# Fitting an antibody to an anti-sigma factor antagonist

How does a binder cover greasy side chains while also satisfying the charges and backbone groups beside them? That is the problem posed by this largely helical site on an anti-sigma factor antagonist from Eubacteriales. Our binder is an antibody Fv. Every structure here is computed, and every binding outcome is inferred from those models, never measured.

Target: MECEYQIKGTTLRIFLPQELDHHVSARLREEADLMVETHFIRTIIFDFSGTDWMDSSGIGVILGRYKNMKLSGGHVYAVHLNERMKKIFAMSGMEHLMEEE

Starting design: VH: QVQLQQSGAELARPGASVKLSCKASGYDFDLYPTQWLKQRPGQGLEWIGAILPFRDLTKFTQKFKDKATLTADKSSTTAYMQLSSLASEDSAVYYCARISFFADEKDYWGQGTTLTVSS VL: QAVVTQESALTTSPGETVTLTCRSSTGAIDDLHFTNWVQEKPDHLFTGLIGGDLGRFPGVPARFSGSLIGDKAALIITGAQTEDEAIYFCALLLGTHLVFGGGTKLTVL

In silico complex, binder last:
């Protein structure tokens, strides 16, 4: 299970796998950070349309990318969250990242 | 290793204010909410609220919105709770914690700070 | 205003299976309530046992398990031991707040 990436201009869209666990989060951190640097990304969109589960490592990788993008004047959004993912975002203080498409 | 170290016992008079501290170490303090709880003698635990230091984002149980103020100092990795207009019902042990909702990481609890409000 | 209710006290014996329950005044407990279980030992030693995903925290003995049974949450101790004598709290995510139960004092004779 791996993330899928799409770049349009300075926007990086990340399609998350069914489970955002510790292994996926480690790869995501490494790959997303590289793409942000090499493609001068100013906006990251985390797409949860295929995601049913995540843990603390998933929360951490999203918040870490948000902190980094905010420091450089960029933006992070999360889209297509199911009800469970929305509750996790609320518990983690990330509800402001949620957007409707 | 993760640790939460709380400030020492407090004795206060009715109507005063007190500021309790919770020093975090061993993790990225900015990115995890710090939870605050109250335990009165012979009572269960009450969740007061939480602060996410990165955003200074706070949430409170309604009962505590006008009683407690939560702040954080990111440079010293220390969370603070100020309790105002103290009364006898504020006498309790207060905990800070990093409560995990997922079993991949454990909970971490401070040792507690005893507050006594006496006339 | 939501109330989370637990048995005030239970007694068991070493080797027995005991079930502690947690009930909400707001209705049936489901997986969107993220029920958490915490053990308190003297002096104010708190240890997380079961996370809101019903998983066991690292280092927690296998005899502890969490589940949803009917409209309640449950902590099951399979083969209780004398060191399991403690106070056990459940906590639920109700709306955006955590609500703790009053705690169950477990005695192991």
């Amino acid at each position: 299970m791996e993330c899928e990436y799409q770049i349009k201009g300075t926007t990086l869209r990340i399609f998350l796998p069914q489970e955002l666990d510790h292994h996926v989060s480690a790869r995501l951190r490494e790959e997303a950070d590289l793409m942000v640097e090499t493609h001068f990304i100013r906006t990251i969109i985390f797409d949860f349309s295929g995601t049913d589960w995540m843990d603390s490592s998933g929360i951490g990788v999203i918040l870490g990318r948000y902190k980094n993008m905010k420091l450089s004047g960029g933006h992070v959004y999360a889209v297509h969250l199911n009800e469970r993912m929305k509750k996790i975002f609320a518990m983690s203080g990330m509800e402001h990242l949620m957007e409707e498409e | 290793q993760v640790q939460l170290q709380q400030s020492g016992a407090e004795l206060a008079r009715p109507g005063a204010s007190v500021k309790l501290s919770c020093k975090a170490s061993g993790y990225d303090f900015d990115l995890y909410p710090t939870q605050w709880l109250k335990q009165r003698p012979g009572q269960g635990l009450e969740w007061i609220g939480a602060i996410l230091p990165f955003r200074d984002l706070t949430k409170f149980t309604q009962k505590f919105k006008d009683k407690a103020t939560l702040t954080a100092d990111k440079s010293s990795t220390t969370a603070y709770m100020q309790l105002s207009s103290l009364a006898s019902e504020d006498s309790a042990v207060y905990y800070c914690a990093r409560i995990s909702f997922f079993a991949d990481e454990k909970d971490y609890w401070g040792q507690g700070t005893t507050l006594t409000v006496s006339s | 205003q939501a109330v989370v209710t637990q048995e005030s006290a239970l007694t068991t014996s070493p080797g027995e299976t005991v079930t502690l329950t947690c009930r909400s005044s707001t209705g049936a407990i489901d997986d969107l309530h993220f029920t958490n279980w915490v053990q308190e030992k003297p002096d104010h030693l708190f240890t997380g046992l079961i996370g809101g995903d019903l998983g066991r925290f690292p280092g927690v003995p296998a005899r502890f398990s969490g589940s949803l049974i009917g409209d309640k949450a449950a902590l099951i101790i399979t083969g209780a031991q004398t060191e399991d004598e403690a106070i056990y709290f459940c906590a639920l995510l109700l709306g955006t707040h955590l609500v703790f139960g009053g705690g169950t004092k477990l005695t192991v004779l």

Numbering runs sequentially along each chain. Antibody residues are marked heavy-chain or light-chain, and the rest belong to the target. Each mutant is built from and compared with the incumbent, the best design so far.

## 1. Heavy-chain P33W

Problem: What happens when heavy-chain P33W puts a large aromatic into CDR-H1?

Solution: The mutant is predicted to bind much more tightly and becomes the incumbent. Proline only grazes target M91, whereas tryptophan hydrogen-bonds to its backbone. Supplying a donor that proline lacks plausibly outweighs the loss of some CDR-H2 packing against G93 and Y66.

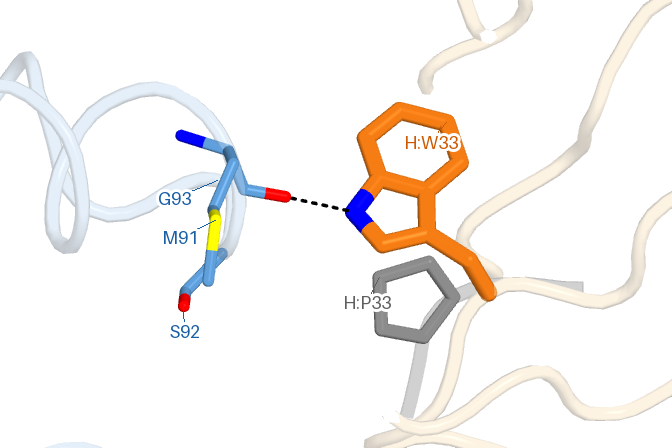
Heavy-chain P33W beside target M91, S92 and G93, with the old side chain gray, the new one orange and target residues blue. These views use one predicted model apiece and draw its polar contacts as dashes; the text goes by what most predictions agree on, which may be fewer bonds.

## 2. Light-chain D31Y/D53W

Problem: How does light-chain D31Y/D53W fare, with aromatics replacing acids in CDR-L1 and CDR-L2?

Solution: Predicted binding is far weaker, so the incumbent stays. Light-chain D31 makes a salt bridge and a backbone hydrogen bond with target R84, which light-chain D53 just brushes. The mutant cannot be placed reliably, so its contacts are unknown, and neither edit can be blamed alone.

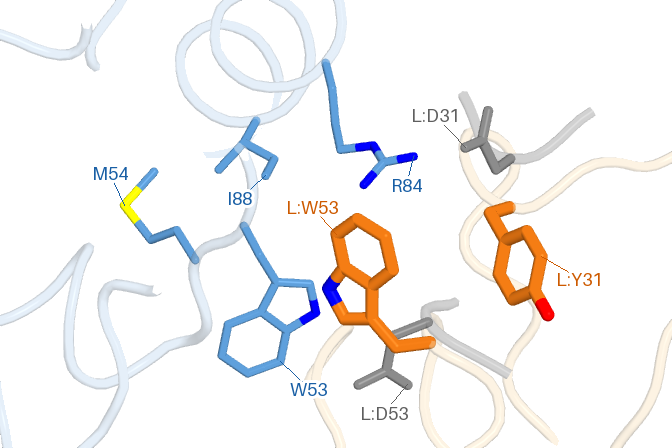
Light-chain D31Y/D53W with target W53, M54, R84 and I88.

## 3. Heavy-chain F102L

Problem: What does heavy-chain F102L, trading a ring for a branch, do in CDR-H3?

Solution: The mutant is predicted to bind more weakly and is dropped. Phenylalanine lies against target D55, I59, I88 and M91, while leucine keeps only D55. The smaller side chain apparently cannot span this hydrophobic patch.

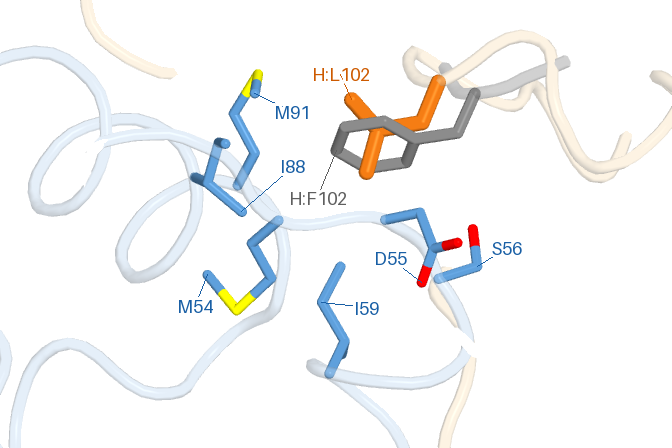
Heavy-chain F102L with target D55, I59, I88 and M91.

## 4. Light-chain L93W

Problem: What follows when light-chain L93W adds bulk to CDR-L3?

Solution: Predicted binding is about the same, and the incumbent stands. Leucine touches target K87 and M91, tryptophan only M91. Nearby, heavy-chain F101 gains I88 while heavy-chain F102 loses M91, suggesting that the bulk merely reshuffles the packing.

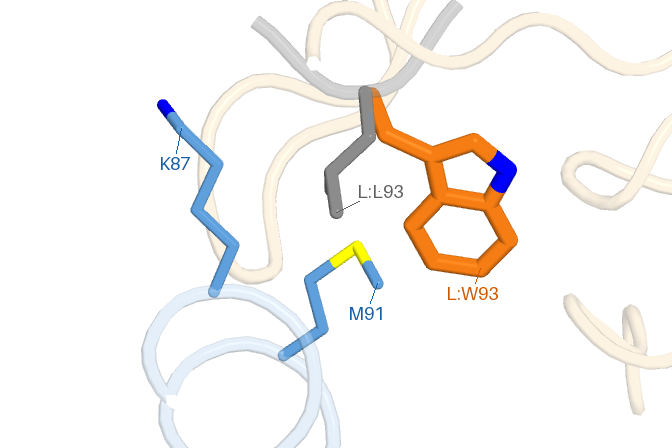
Light-chain L93W with target K87 and M91.

## 5. Heavy-chain L52Y

Problem: How does the site respond to heavy-chain L52Y in CDR-H2?

Solution: This mutant is predicted to bind more weakly, so leucine stays. Leucine skims target S92 and G93; tyrosine rests against G93 and hydrogen-bonds to the S92 backbone. Meanwhile, heavy-chain R55 loses its hydrogen bond to the G93 backbone. A new contact need not be a net gain.

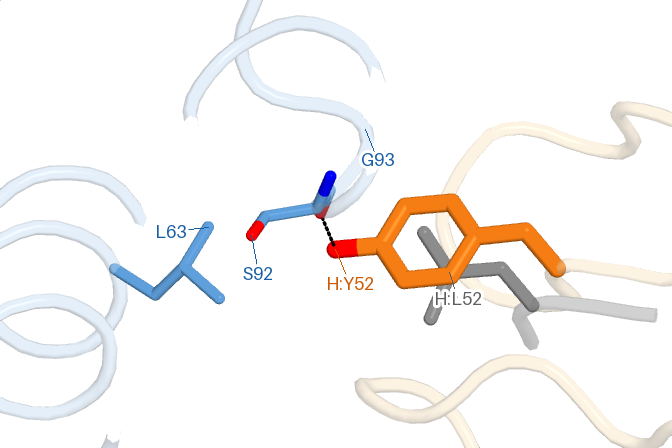
Heavy-chain L52Y with target L63, S92 and G93.

## 6. Heavy-chain R55F

Problem: What comes of heavy-chain R55F, which swaps a charge for a ring in CDR-H2?

Solution: Tighter binding is predicted, and this mutant takes over as incumbent. Arginine hydrogen-bonds to target H96 and the G93 backbone. Phenylalanine gives up those bonds but nestles against L63, Y66, G93 and H96. Covering this partly aromatic surface seems worth more than the polar contacts.

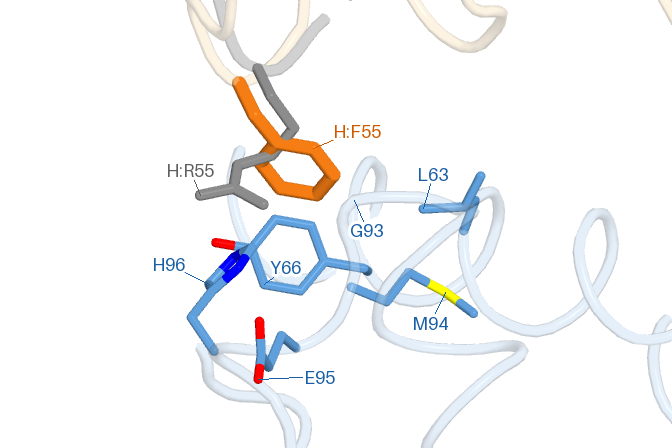
Heavy-chain R55F with target L63, Y66, G93 and H96.

## 7. Heavy-chain L52Y

Problem: With heavy-chain F55 now nearby, what does heavy-chain L52Y do?

Solution: Again the mutant is predicted to bind more weakly and is set aside. Leucine's light touch on target S92 and G93 becomes an equally light one on L63 and S92, and heavy-chain F102 loses S56. Tyrosine may be too bulky in either setting, though the contacts do not establish that.

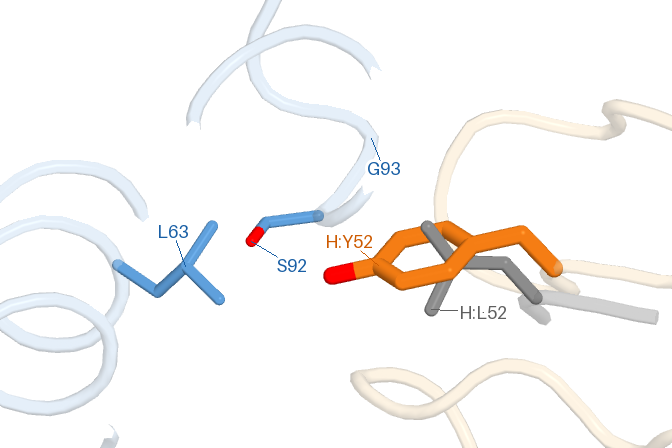
Heavy-chain L52Y with target L63, S92 and G93.

## 8. Heavy-chain D28G

Problem: What is the effect of heavy-chain D28G, which removes an acid from CDR-H1?

Solution: Predicted binding hardly changes, and the incumbent remains. Aspartate forms a salt bridge with target K67, while glycine makes no lasting contact. Perhaps water competes well for these charges, or nearby heavy-chain D30 satisfies the lysine.

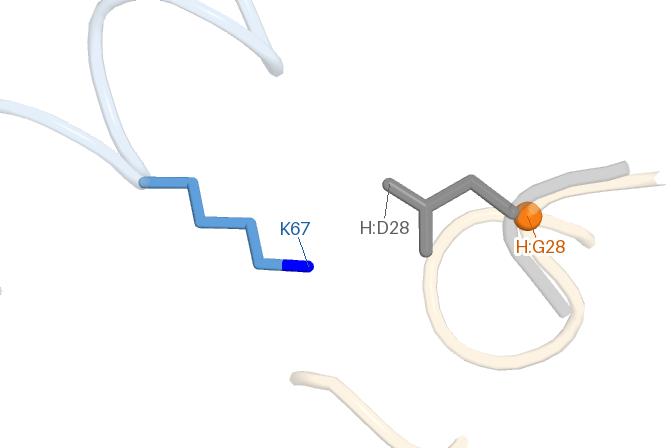
Heavy-chain D28G with target K67.

## 9. Light-chain F34A

Problem: What happens when light-chain F34A trims a CDR-L1 ring to a methyl group?

Solution: The mutant is predicted to bind much more weakly and is discarded. Phenylalanine presses against target R84, K87, I88 and M91, and alanine holds none of them. The ring probably shields both the hydrophobic residues and the carbon stems of the basic ones.

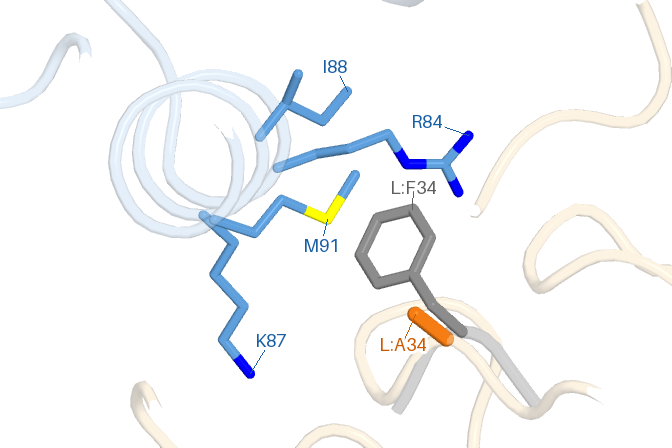
Light-chain F34A with target R84, K87, I88 and M91.

## 10. Heavy-chain L31D

Problem: How does heavy-chain L31D, an extra acid in CDR-H1, affect things?

Solution: The prediction is essentially level, leaving the incumbent in place. Aspartate keeps leucine's contact with target L63 and adds a salt bridge to K67, but heavy-chain D28 loses its own. The lysine appears simply to change partners.

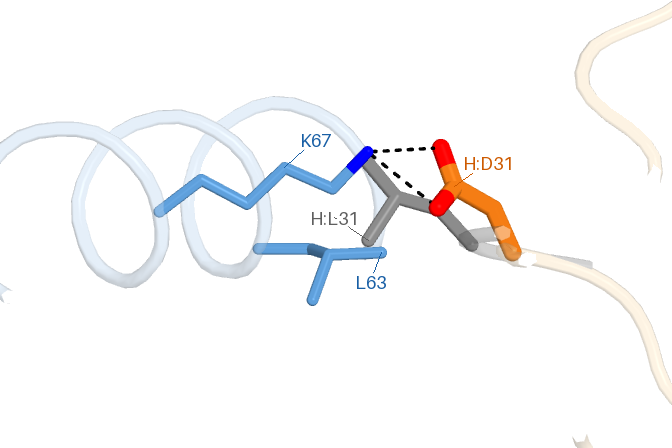
Heavy-chain L31D with target L63 and K67.

## 11. Light-chain D31G

Problem: What does light-chain D31G do by stripping a side chain from CDR-L1?

Solution: The mutant is predicted to bind about as tightly and is not adopted. Aspartate's salt bridge and backbone hydrogen bond with target R84 dwindle to a glancing contact, while light-chain L32 picks up E83. Losing this acid is therefore unlikely to explain mutant 2 by itself.

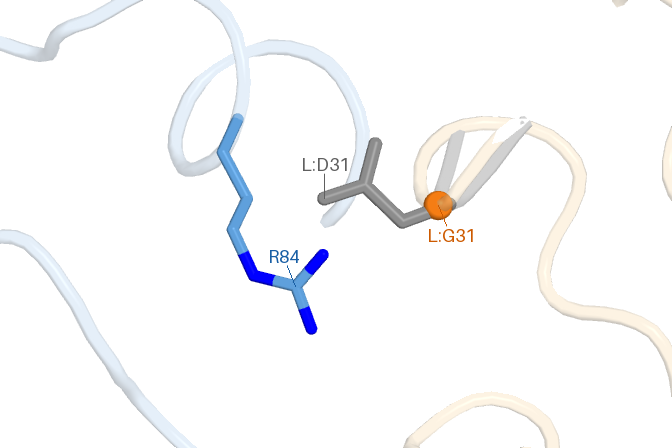
Light-chain D31G with target R84.

## 12. Heavy-chain D104R

Problem: What results when heavy-chain D104R reverses a charge in CDR-H3?

Solution: Far weaker binding is predicted, so aspartate is retained. Although it sits near the like charge of target D55, it hydrogen-bonds to the S56 side chain and the backbones of S56 and S57. Arginine loses all this and lies against target W53. A short carboxylate likely suits the backbone NH groups at the start of this helix, which arginine cannot satisfy.

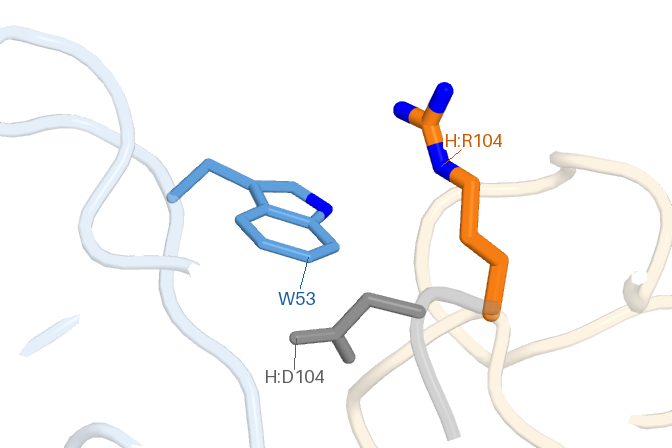
Heavy-chain D104R with target W53, the old binder overlaid on the new pose.

## 13. Heavy-chain F55T

Problem: How does heavy-chain F55T, a small polar residue in CDR-H2, perform?

Solution: It is predicted to bind more weakly, and the incumbent holds. The ring's contacts with target L63, Y66, G93 and H96 vanish, with nothing stable in their place. Threonine presumably lacks the reach.

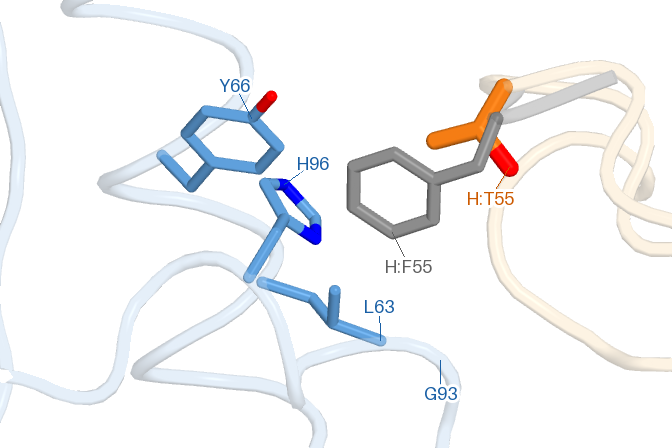
Heavy-chain F55T with target L63, Y66, G93 and H96.

## 14. Light-chain L32E

Problem: What changes when light-chain L32E brings an acid into CDR-L1?

Solution: Predicted binding stays much the same, so the edit is not kept. Leucine leans on target R84; glutamate instead meets K87, with a backbone hydrogen bond but no salt bridge. It looks like an even exchange.

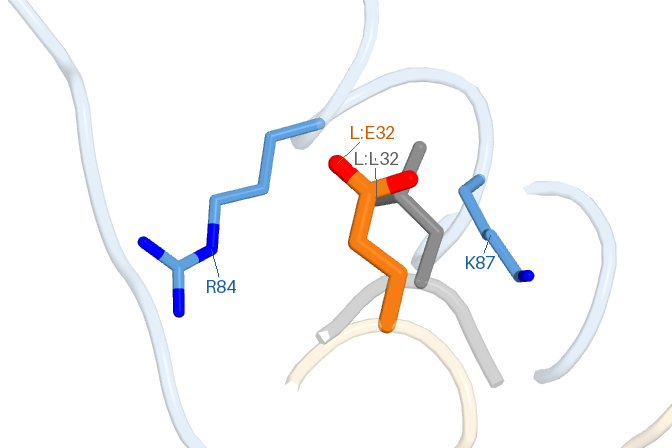
Light-chain L32E with target R84 and K87.

## 15. Heavy-chain F55V/light-chain G95A

Problem: How does heavy-chain F55V/light-chain G95A fare, altering CDR-H2 and CDR-L3 together?

Solution: The pair is predicted to bind more weakly and is left behind. Valine only grazes target Y66 and H96, losing L63 and G93. Alanine, like glycine, just brushes K87. The missing ring is the likelier cause, given mutant 13, but neither edit is isolated.

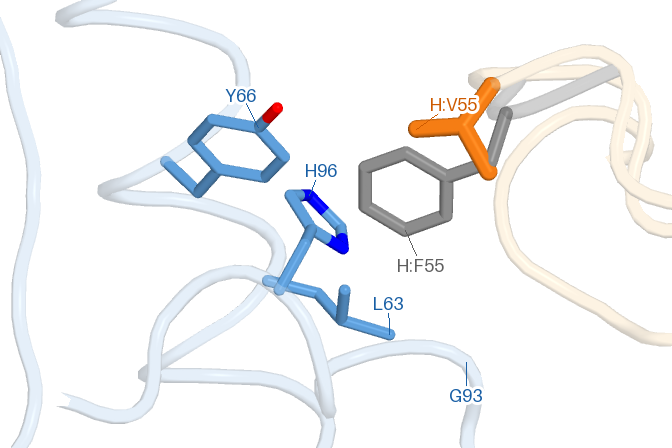
Heavy-chain F55V with target L63, Y66, G93 and H96.

## 16. Heavy-chain F54V/L57K

Problem: What does heavy-chain F54V/L57K do, removing a ring from CDR-H2 and adding a charge?

Solution: The mutant is predicted to bind more tightly and becomes the incumbent. Valine keeps phenylalanine's contact with target Y66 but loses K67. Where leucine only rests against G93, lysine hydrogen-bonds to that backbone and to H96, and forms a salt bridge with E95. Heavy-chain F55 also gains M94. The polar network is an attractive explanation, but the credit cannot be divided between the edits.

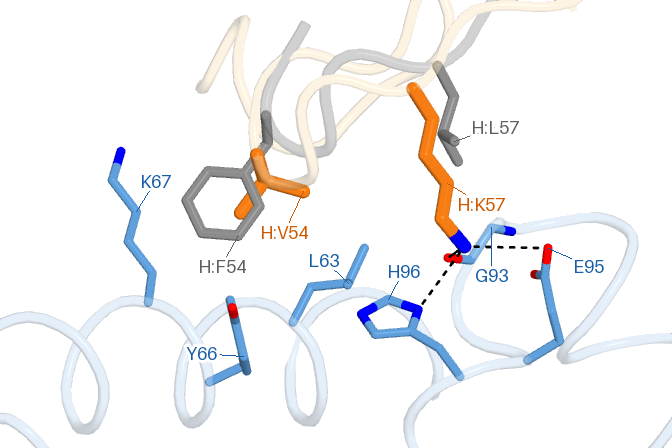
Heavy-chain F54V/L57K with target Y66, K67, G93, E95 and H96.

## 17. Heavy-chain F101L/light-chain L93W

Problem: What comes of heavy-chain F101L/light-chain L93W, shrinking a CDR-H3 residue while enlarging one in CDR-L3?

Solution: Predicted binding is about unchanged, and the incumbent stays. Both positions touch target M91 before and after. Heavy-chain W33 gains a hydrogen bond to the S92 backbone, while heavy-chain F102 loses M91 and light-chain D31 loses its R84 salt bridge. These shifts may cancel.

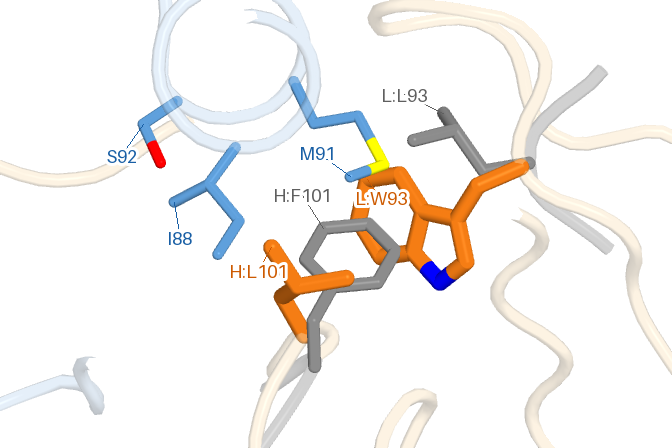
Heavy-chain F101L/light-chain L93W with target I88, M91 and S92.

## What this target wants

The best design is mutant 16, carrying heavy-chain P33W/F54V/R55F/L57K. It has a confidently modelled interface and is predicted to bind much more tightly than the starting design.

Final design: VH: QVQLQQSGAELARPGASVKLSCKASGYDFDLYWTQWLKQRPGQGLEWIGAILPVFDKTKFTQKFKDKATLTADKSSTTAYMQLSSLASEDSAVYYCARISFFADEKDYWGQGTTLTVSS VL: QAVVTQESALTTSPGETVTLTCRSSTGAIDDLHFTNWVQEKPDHLFTGLIGGDLGRFPGVPARFSGSLIGDKAALIITGAQTEDEAIYFCALLLGTHLVFGGGTKLTVL

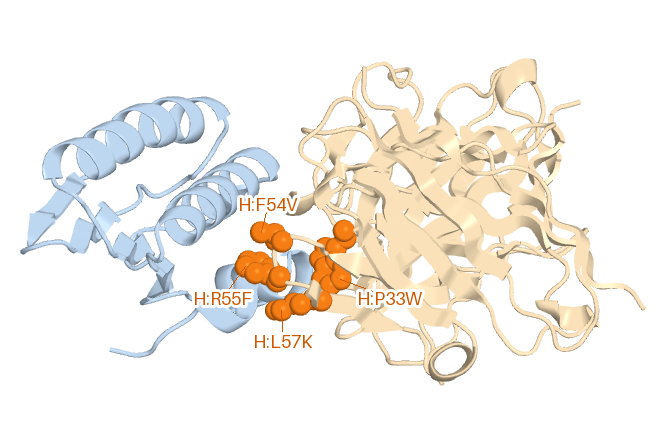
The final complex, with the target pale blue, the binder pale orange and side chains that differ from the start as orange spheres.

The predictions favor aromatic cover for the hydrophobic surfaces: heavy-chain F102 and light-chain F34 around target I88 and M91, and heavy-chain F55 across L63, Y66 and H96. They also favor polar groups that meet the target backbone, with heavy-chain W33 at M91 and heavy-chain D104 at S56 and S57. Heavy-chain K57 suits G93, E95 and H96, though it is tested only alongside heavy-chain V54.

The individual salt bridges from heavy-chain D28 and light-chain D31 appear dispensable, and extra acids nearby bring no predicted gain. The models argue against shrinking the three anchoring phenylalanines, reversing the charge of heavy-chain D104, placing tyrosine at heavy-chain 52, or putting aromatics at light-chain 31 and 53 together.